Nanobody design against a putative single-stranded DNA binding protein

The target is a putative single-stranded DNA binding protein from Caulacanthus.

Target sequence: MNVFIVTCKIISQPRLLRYKKKPLTTVIVLLYNNKTDKPLYHVTASARGKLGAELFHLYKQGDLVIVEGTIEIKKEKIYLNSSYPKNVKTINLKIITIHPTHHILEFKT

Starting nanobody, numbered sequentially along the chain: QVQLVESGGGLVQPGGSLRLSCAASGFDIYYLEMYWVRQAPGKGPEWLSHMEEYDGTTKYTDSVKGRFTISRDNAKNTLYLQMNSLKPDDTAVYYCVALGLFSPPRIYWGQGTQVTVSS

In silico complex, binder last:
């Protein structure tokens, strides 16, 4: 199991997919590559339980955060329409911890 | 969330040119795989061209290669299809389609714009 620490920019509104029993929040993040000028990648990041509630309530699009997490890669066939299949690979960053890179929560306006 | 609106269709004579636009909102198209698809009356959809996210690598089906050019303007969040040397067989409704490789993947369709090539 590989754990990564990575700087991310939140580029979508967090979405709460399960509220009552085990909150699950997802968000699209942009990963920074500090070693090169190559384009950044986007992935879906997810958080469960208390952290999921925290992600949903305390973070927003535009926030720059530091995430500790694990990568899950899923290969699947999707249909762009009923007769046009496409094999795709999606990446999910499962969040273990999340921290703001500055105290943006202190300046809620 | 992602919304796509095509424009620029119309009536054109054989050999003519049209430029289609697809204005996107709700997400930056830089991060999306973008497609042009057409559907002629009584036919199934034909996937003409696409542009990959990020570097914008383009691909074309053989029937339009050399005549059609896909491009984007990231600052305007708009995808384009330049169509040259139009033939009556190009008559169809043209759709802009976006694929977001999210978890789960999401597919977004525009409403379509009519292109008619006739004398």
């Amino acid at each position: 199991m590989n754990v990564f620490i990575v700087t991310c920019k939140i580029i979508s509104q967090p979405r709460l997919l399960r509220y009552k029993k085990k909150p699950l929040t997802t968000v699209i993040v942009l990963l920074y590559n500090n070693k090169t000028d190559k384009p950044l990648y986007h992935v879906t990041a997810s958080a469960r339980g208390k952290l999921g509630a925290e992600l949903f309530h305390l973070y927003k699009q535009g926030d720059l955060v530091i995430v500790e997490g694990t990568i899950e890669i899923k290969k699947e066939k999707i249909y762009l329409n009923s007769s046009y299949p496409k094999n795709v690979k999606t990446i999910n960053l499962k969040i273990i911890t999340i921290h703001p890179t500055h105290h943006i929560l202190e300046f809620k306006t | 969330q992602v919304q796509l609106v095509e424009s620029g269709g119309g009536l054109v004579q054989p050999g003519g040119s049209l430029r289609l636009s697809c204005a996107a909102s709700g997400f930056d198209i830089y991060y999306l795989e973008m497609y042009w698809v057409r559907q002629a009356p009584g036919k199934g959809p034909e996937w003409l061209s696409h542009m990959e996210e990020y570097d914008g690598t383009t691909k074309y089906t053989d029937s339009v290669k050399g005549r059609f050019t896909i491009s984007r303007d990231n600052a305007k969040n708009t995808l384009y299809l330049q169509m040259n040397s139009l033939k009556p067989d190009d008559t169809a409704v043209y759709y802009c389609v976006a694929l977001g490789l999210f978890s789960p993947p999401r597919i977004y369709w525009g409403q379509g714009t009519q292109v008619t090539v006739s004398s």

All structures and binding outcomes described here are computed predictions, not measurements.

The first step is R106E in the binder's CDR3, where Arg106 sits close to another positive charge, target Arg15. The change is predicted to decrease the binder's affinity for the target, so the starting design stays. The variant cannot be placed reliably on the target. Reversing the charge should in principle relieve a repulsion, and there are no dependable contacts to explain the loss.

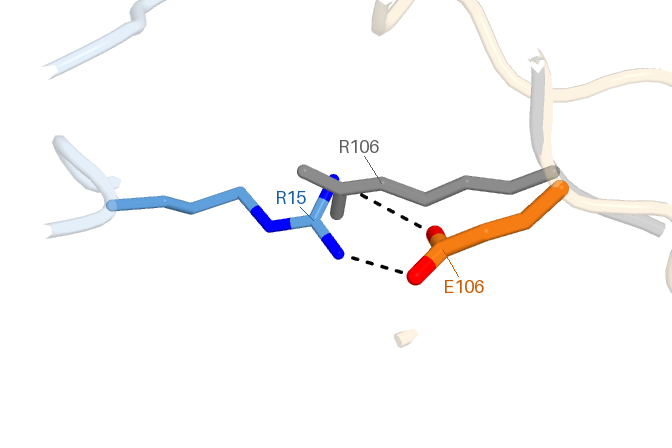
R106E beside target Arg15, with the old side chain in gray, the new one in orange and the target in blue. Each close-up shows one of several predicted models, with close polar atoms joined by dashes; the description keeps to bonds found in a majority of the models.

The second step is S103A, also in CDR3. Binder Ser103 rests against target Thr44 and hydrogen bonds to it through the backbone. With this replacement, binding would probably be improved, and S103A is carried forward. Ala103 keeps both interactions, so the serine hydroxyl appears unnecessary. A plain methyl group may suit the spot because it costs less to remove from water.

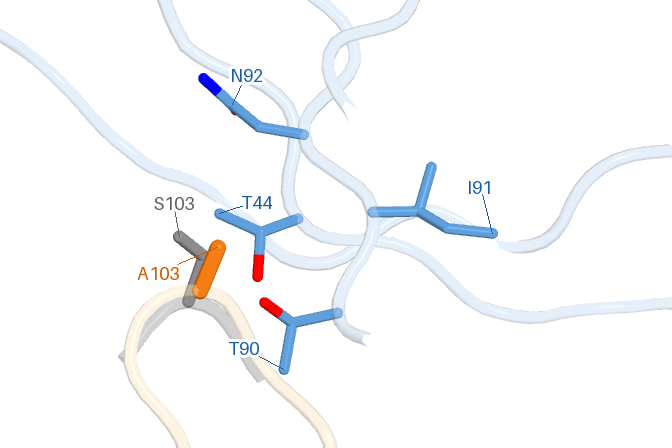
S103A with target Thr44, Thr90, Ile91 and Asn92.

The third step, E53L, replaces a CDR2 glutamate that has no stable contact with the target. Against the best design so far, E53L likely wins on binding, and it is kept alongside S103A. Leu53 just grazes target His42, while binder Tyr54 stops packing against that histidine. So small a contact hardly explains the gain, which may owe something to removing an unpaired charge from the edge of the interface.

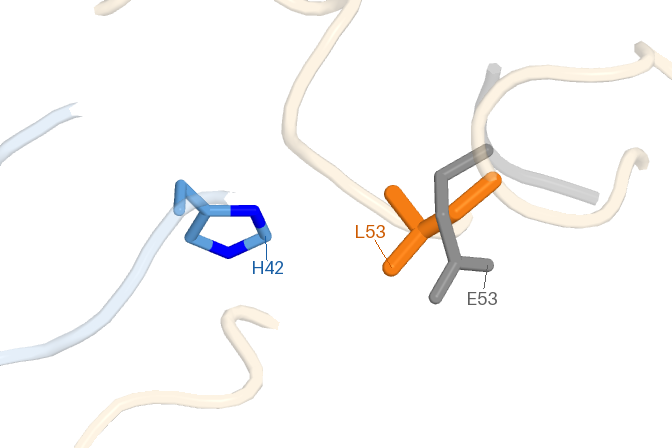
E53L with target His42.

The fourth step is D28S+R106E. Binder Asp28, in CDR1, has no lasting target contact, and Arg106 still lies near target Arg15. As a result of the pair, predicted affinity increases, and both replacements join S103A+E53L. Ser28 does not engage the target either, but Glu106 forms a salt bridge with Arg15, and binder Tyr31 gains a backbone hydrogen bond to target His42. Turning repulsion into attraction is a plausible contribution. However, R106E alone fares worse in the starting design, so its effect may depend on D28S or the earlier replacements, and neither member of the pair can take sole credit.

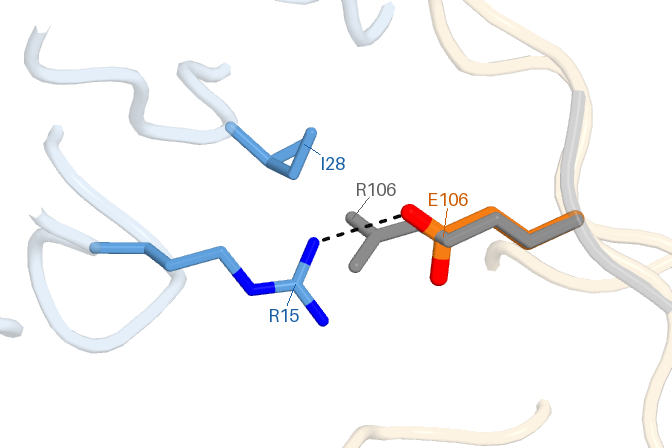
R106E, one replacement of the pair, with target Arg15 and Ile28.

The fifth step is Y30L+P105N. In the binder, Tyr30 of CDR1 makes no consistent contact, while Pro105 of CDR3 lies against target Glu76, Ile78 and Thr90. What the pair does is sharply reduce predicted binding, and it is dropped. No dependable bound arrangement emerges. Losing proline's nonpolar ring and its restraint on the loop is a reasonable suspect, but the effect of Y30L cannot be separated out.

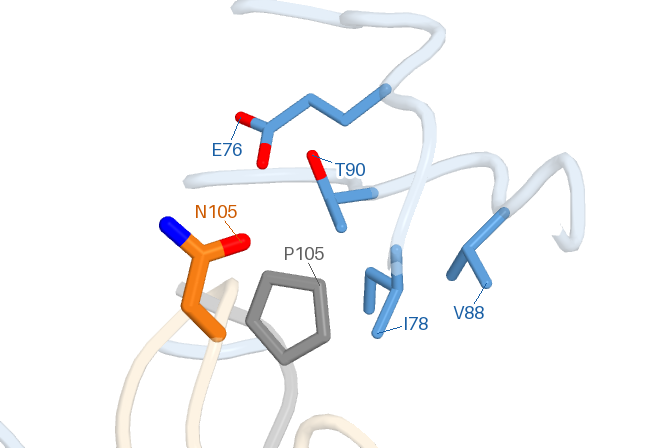
P105N with target Glu76, Ile78, Val88 and Thr90.

The sixth step is A103G. In the best design so far, binder Ala103 touches target Thr44 and Asn92 and makes the backbone hydrogen bond to Thr44. The change decreases the binder's computed affinity, so alanine stays. Gly103 retains the hydrogen bond but loses the packing against both residues. This suggests that the methyl group fills useful space, and glycine may also make the loop more flexible.

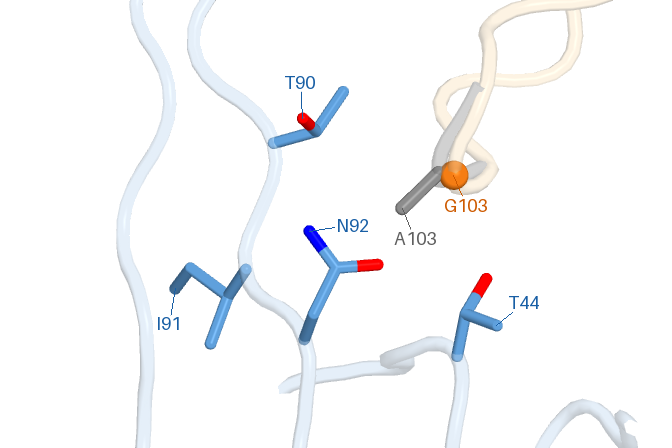
A103G with target Thr44, Thr90, Ile91 and Asn92.

The seventh step is E33L in CDR1, where binder Glu33 forms a salt bridge with target Lys86. With leucine there, binding would probably be compromised, and the replacement is not kept. Leu33 only brushes Lys86, and binder Phe27 loses its contact with target Ser12. The likely cause is that a hydrocarbon side chain offers nothing to the lysine's positive charge.

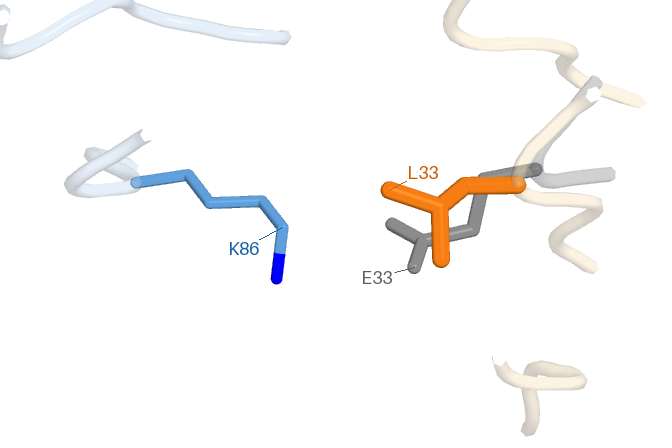
E33L with target Lys86.

The eighth step is F27P. Binder Phe27, in CDR1, lays its ring against target Ile11, Ser12 and Ile28. Against the best design so far, F27P likely loses on binding by a wide margin and is set aside. Pro27 has no stable contact with the target. Farther off, binder Tyr35 loses its packing with target Tyr84, and framework Trp47 loses its hydrogen bond to target Asn81. Proline probably leaves the two isoleucines uncovered, and it may bend the loop enough to shift how the binder sits.

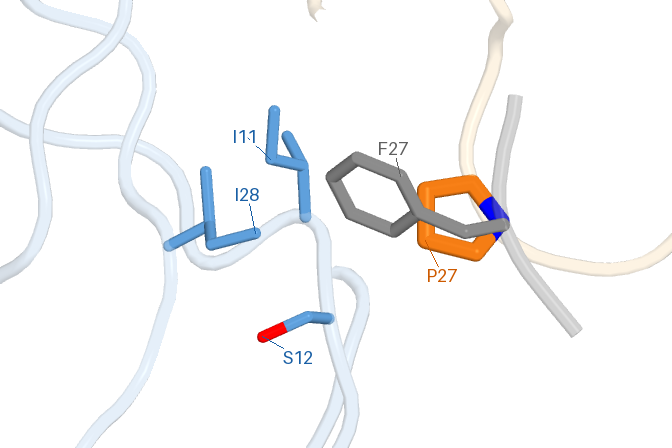
F27P with target Ile11, Ser12 and Ile28.

The ninth step, F27H, puts a different ring in place of the same phenylalanine over target Ile11, Ser12 and Ile28. As a result, predicted affinity falls steeply, and Phe27 stays. His27 makes only glancing contact with the two isoleucines. Together with the proline result, this suggests that the patch needs a large nonpolar surface, which the smaller, more polar histidine cannot supply.

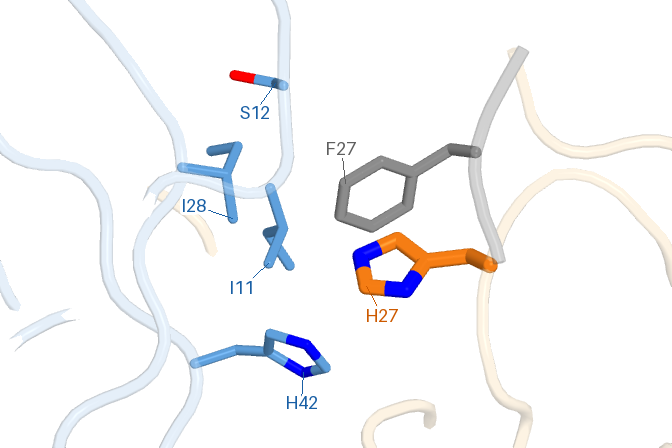
F27H with target Ile11, Ser12, Ile28 and His42.

The tenth step is L53P+E106R. In the best design so far, binder Leu53 packs against target His42, and Glu106 pairs with target Arg15. The predicted effect is to reduce binding greatly, and neither replacement is kept. The variant has no trustworthy placement on the target. Proline may distort CDR2, and arginine would bring a positive charge back beside Arg15, but this step cannot apportion the loss between them.

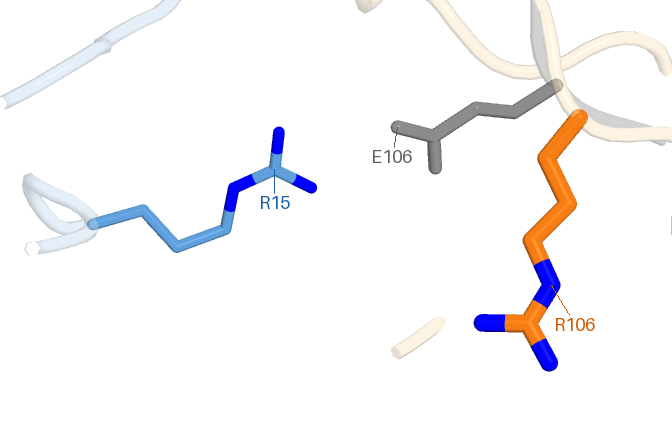
E106R with target Arg15.

The eleventh step, E106N, changes only the binder glutamate that forms the salt bridge with target Arg15. The change is expected to decrease affinity greatly, so Glu106 stays. Asn106 makes no lasting target contact. A shorter, neutral side chain is apparently no substitute, which supports a role for the charge pair in this background.

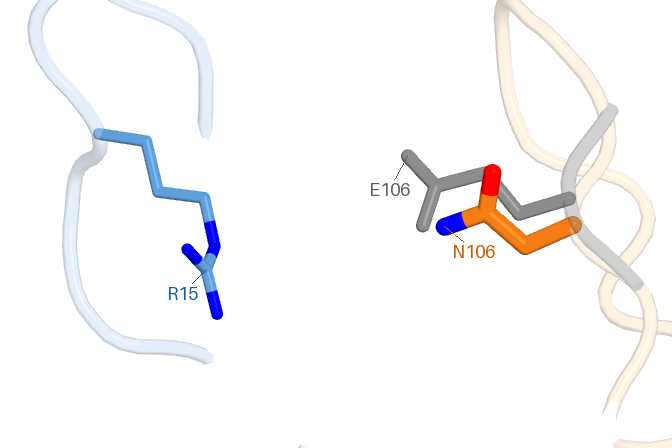
E106N with target Arg15.

The twelfth step is Y31E in CDR1. Binder Tyr31 sits against target Ile11, Leu30 and His42 and has a backbone hydrogen bond to His42. With glutamate there, binding would probably be severely compromised, and the replacement is discarded. The modelled complex is too uncertain to give contacts. A likely reason for the loss is that a charged group takes the place of a broad ring on a largely hydrophobic patch.

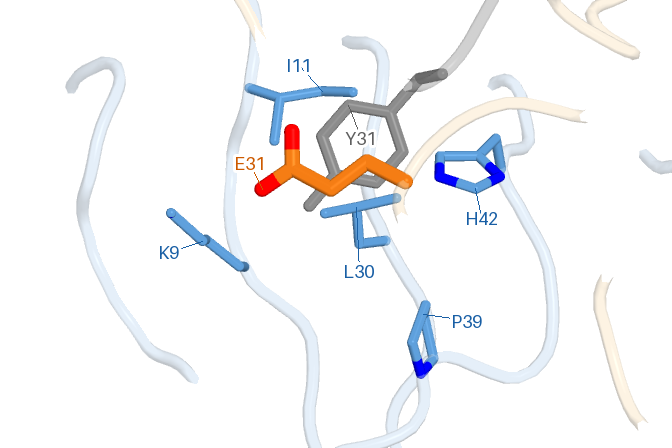
Y31E with target Lys9, Ile11, Leu30, Pro39 and His42.

The thirteenth step is A103V, at the binder alanine that touches target Thr44 and Asn92. Against the best design so far, A103V likely loses on binding, and alanine is retained. Val103 keeps both contacts and the backbone hydrogen bond, although binder Phe27 no longer touches target Ser12. The local contacts do not explain the loss. The branched side chain may be a little too bulky and nudge the binder out of position.

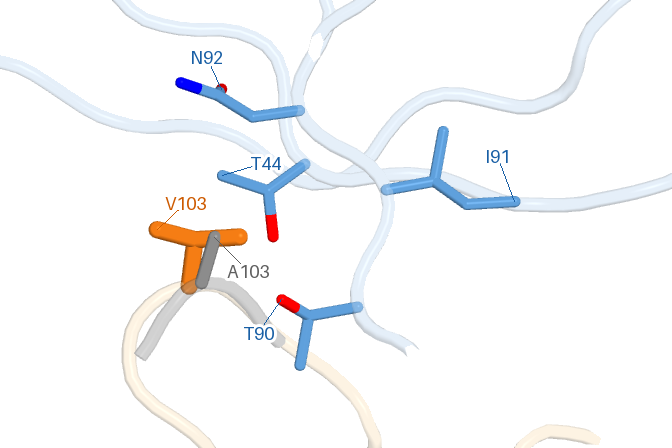
A103V with target Thr44, Thr90, Ile91 and Asn92.

The fourteenth step, Y31F, removes the hydroxyl from the binder ring that covers target Ile11, Leu30 and His42. Predicted affinity roughly holds, and with no clear gain Tyr31 stays. Phe31 packs against the same residues, though the backbone hydrogen bond to His42 is absent. Read alongside Y31E, this suggests that the ring does most of the work and the hydroxyl adds little.

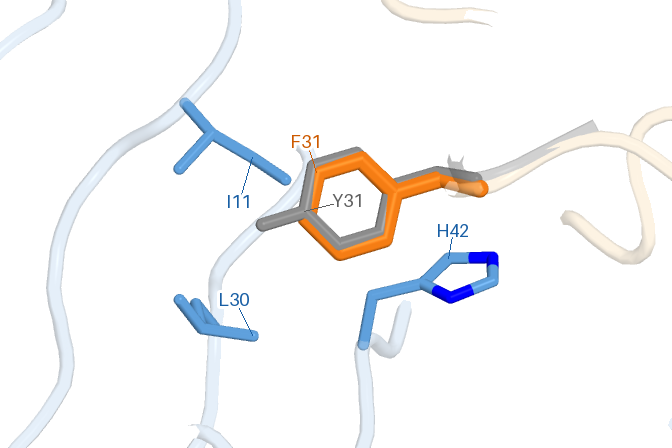
Y31F with target Ile11, Leu30 and His42.

The fifteenth step is E33Y, at the binder glutamate paired with target Lys86. What E33Y does is cut predicted binding sharply, so Glu33 stays. Tyr33 lies against Lys86, but the salt bridge is gone. Binder Trp47 also loses its hydrogen bond to target Asn81, and binder Leu53 its packing with target His42. As with leucine, contact with the lysine seems unable to replace an opposite charge, and the larger ring may disturb the fit elsewhere.

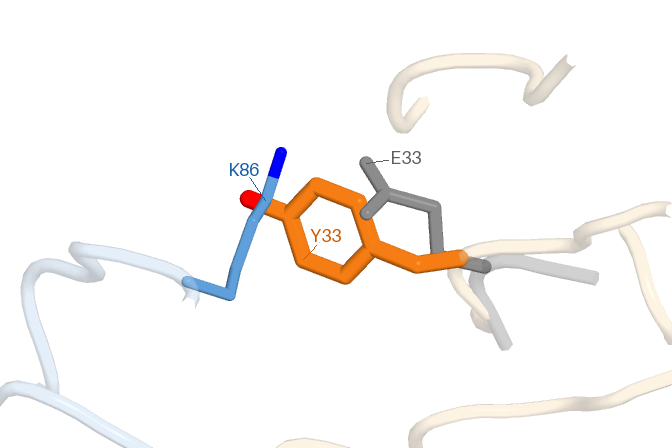
E33Y with target Lys86.

The sixteenth step is Y35A. Binder Tyr35, at the end of CDR1, rests against target Leu80 and Tyr84. The change greatly decreases the binder's modelled affinity and is not kept. Ala35 has no stable target contact, binder Trp47 loses both its hydrogen bond and its packing with target Asn81, and binder Leu99 parts from target Leu80. Framework Pro45 picks up a contact with Asn81 instead. The tyrosine probably supports a cluster of side chains around Leu80, which rearranges when the ring is removed.

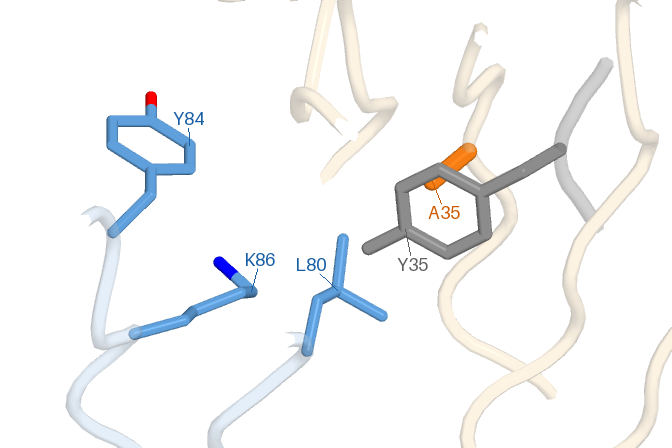
Y35A with target Leu80, Tyr84 and Lys86.

The seventeenth step is L53W, at the CDR2 leucine that lies against target His42. With tryptophan there, binding would probably be badly compromised, so Leu53 stays. No reliable bound structure is obtained. Since leucine improves on glutamate here, the trouble may be tryptophan's size, which could crowd His42 and the neighboring binder Tyr54.

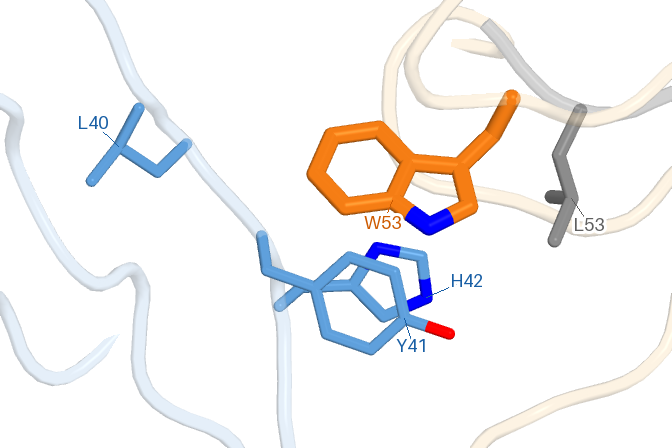
L53W with target Leu40, Tyr41 and His42.

The best design overall is the one from the fourth step, carrying D28S+E53L+S103A+R106E. It is predicted to bind far better than the starting nanobody, and its interface is modelled with moderate confidence.

Final sequence: QVQLVESGGGLVQPGGSLRLSCAASGFSIYYLEMYWVRQAPGKGPEWLSHMELYDGTTKYTDSVKGRFTISRDNAKNTLYLQMNSLKPDDTAVYYCVALGLFAPPEIYWGQGTQVTVSS

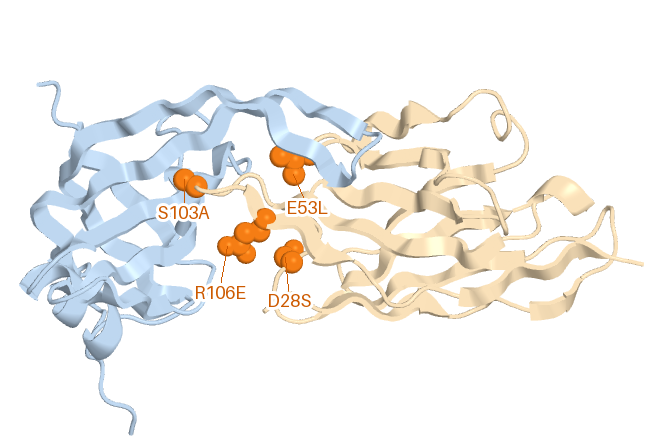
The whole final complex, with the target in pale blue, the binder in pale orange and the side chains that differ from the start as orange spheres.

For this target, the predictions favor a binder that covers the exposed hydrophobic side chains of its strands with aromatic rings. That means phenylalanine at binder position 27 over target Ile11 and Ile28, tyrosine or phenylalanine at 31 over Ile11, Leu30 and His42, and tyrosine at 35 against Leu80 and Tyr84. They also favor glutamate at binder positions 33 and 106, facing target Lys86 and Arg15 respectively, although Glu106 is favored only in the company of the other retained replacements. Size appears to matter at two further binder positions: alanine suits 103 beside target Thr44 better than serine, glycine or valine, and leucine suits 53 beside target His42 better than glutamate or tryptophan.

Binder Trp47, Tyr54, Leu99, Leu101, Phe102, Pro105, Ile107 and Trp109 complete the modelled interface, but none is varied on its own, so their preferences remain open. The predictions argue against putting small or charged side chains in place of the contacting CDR1 rings, swapping Phe27 for histidine or proline, neutralizing either salt bridge, or adding bulk at binder positions 53 and 103.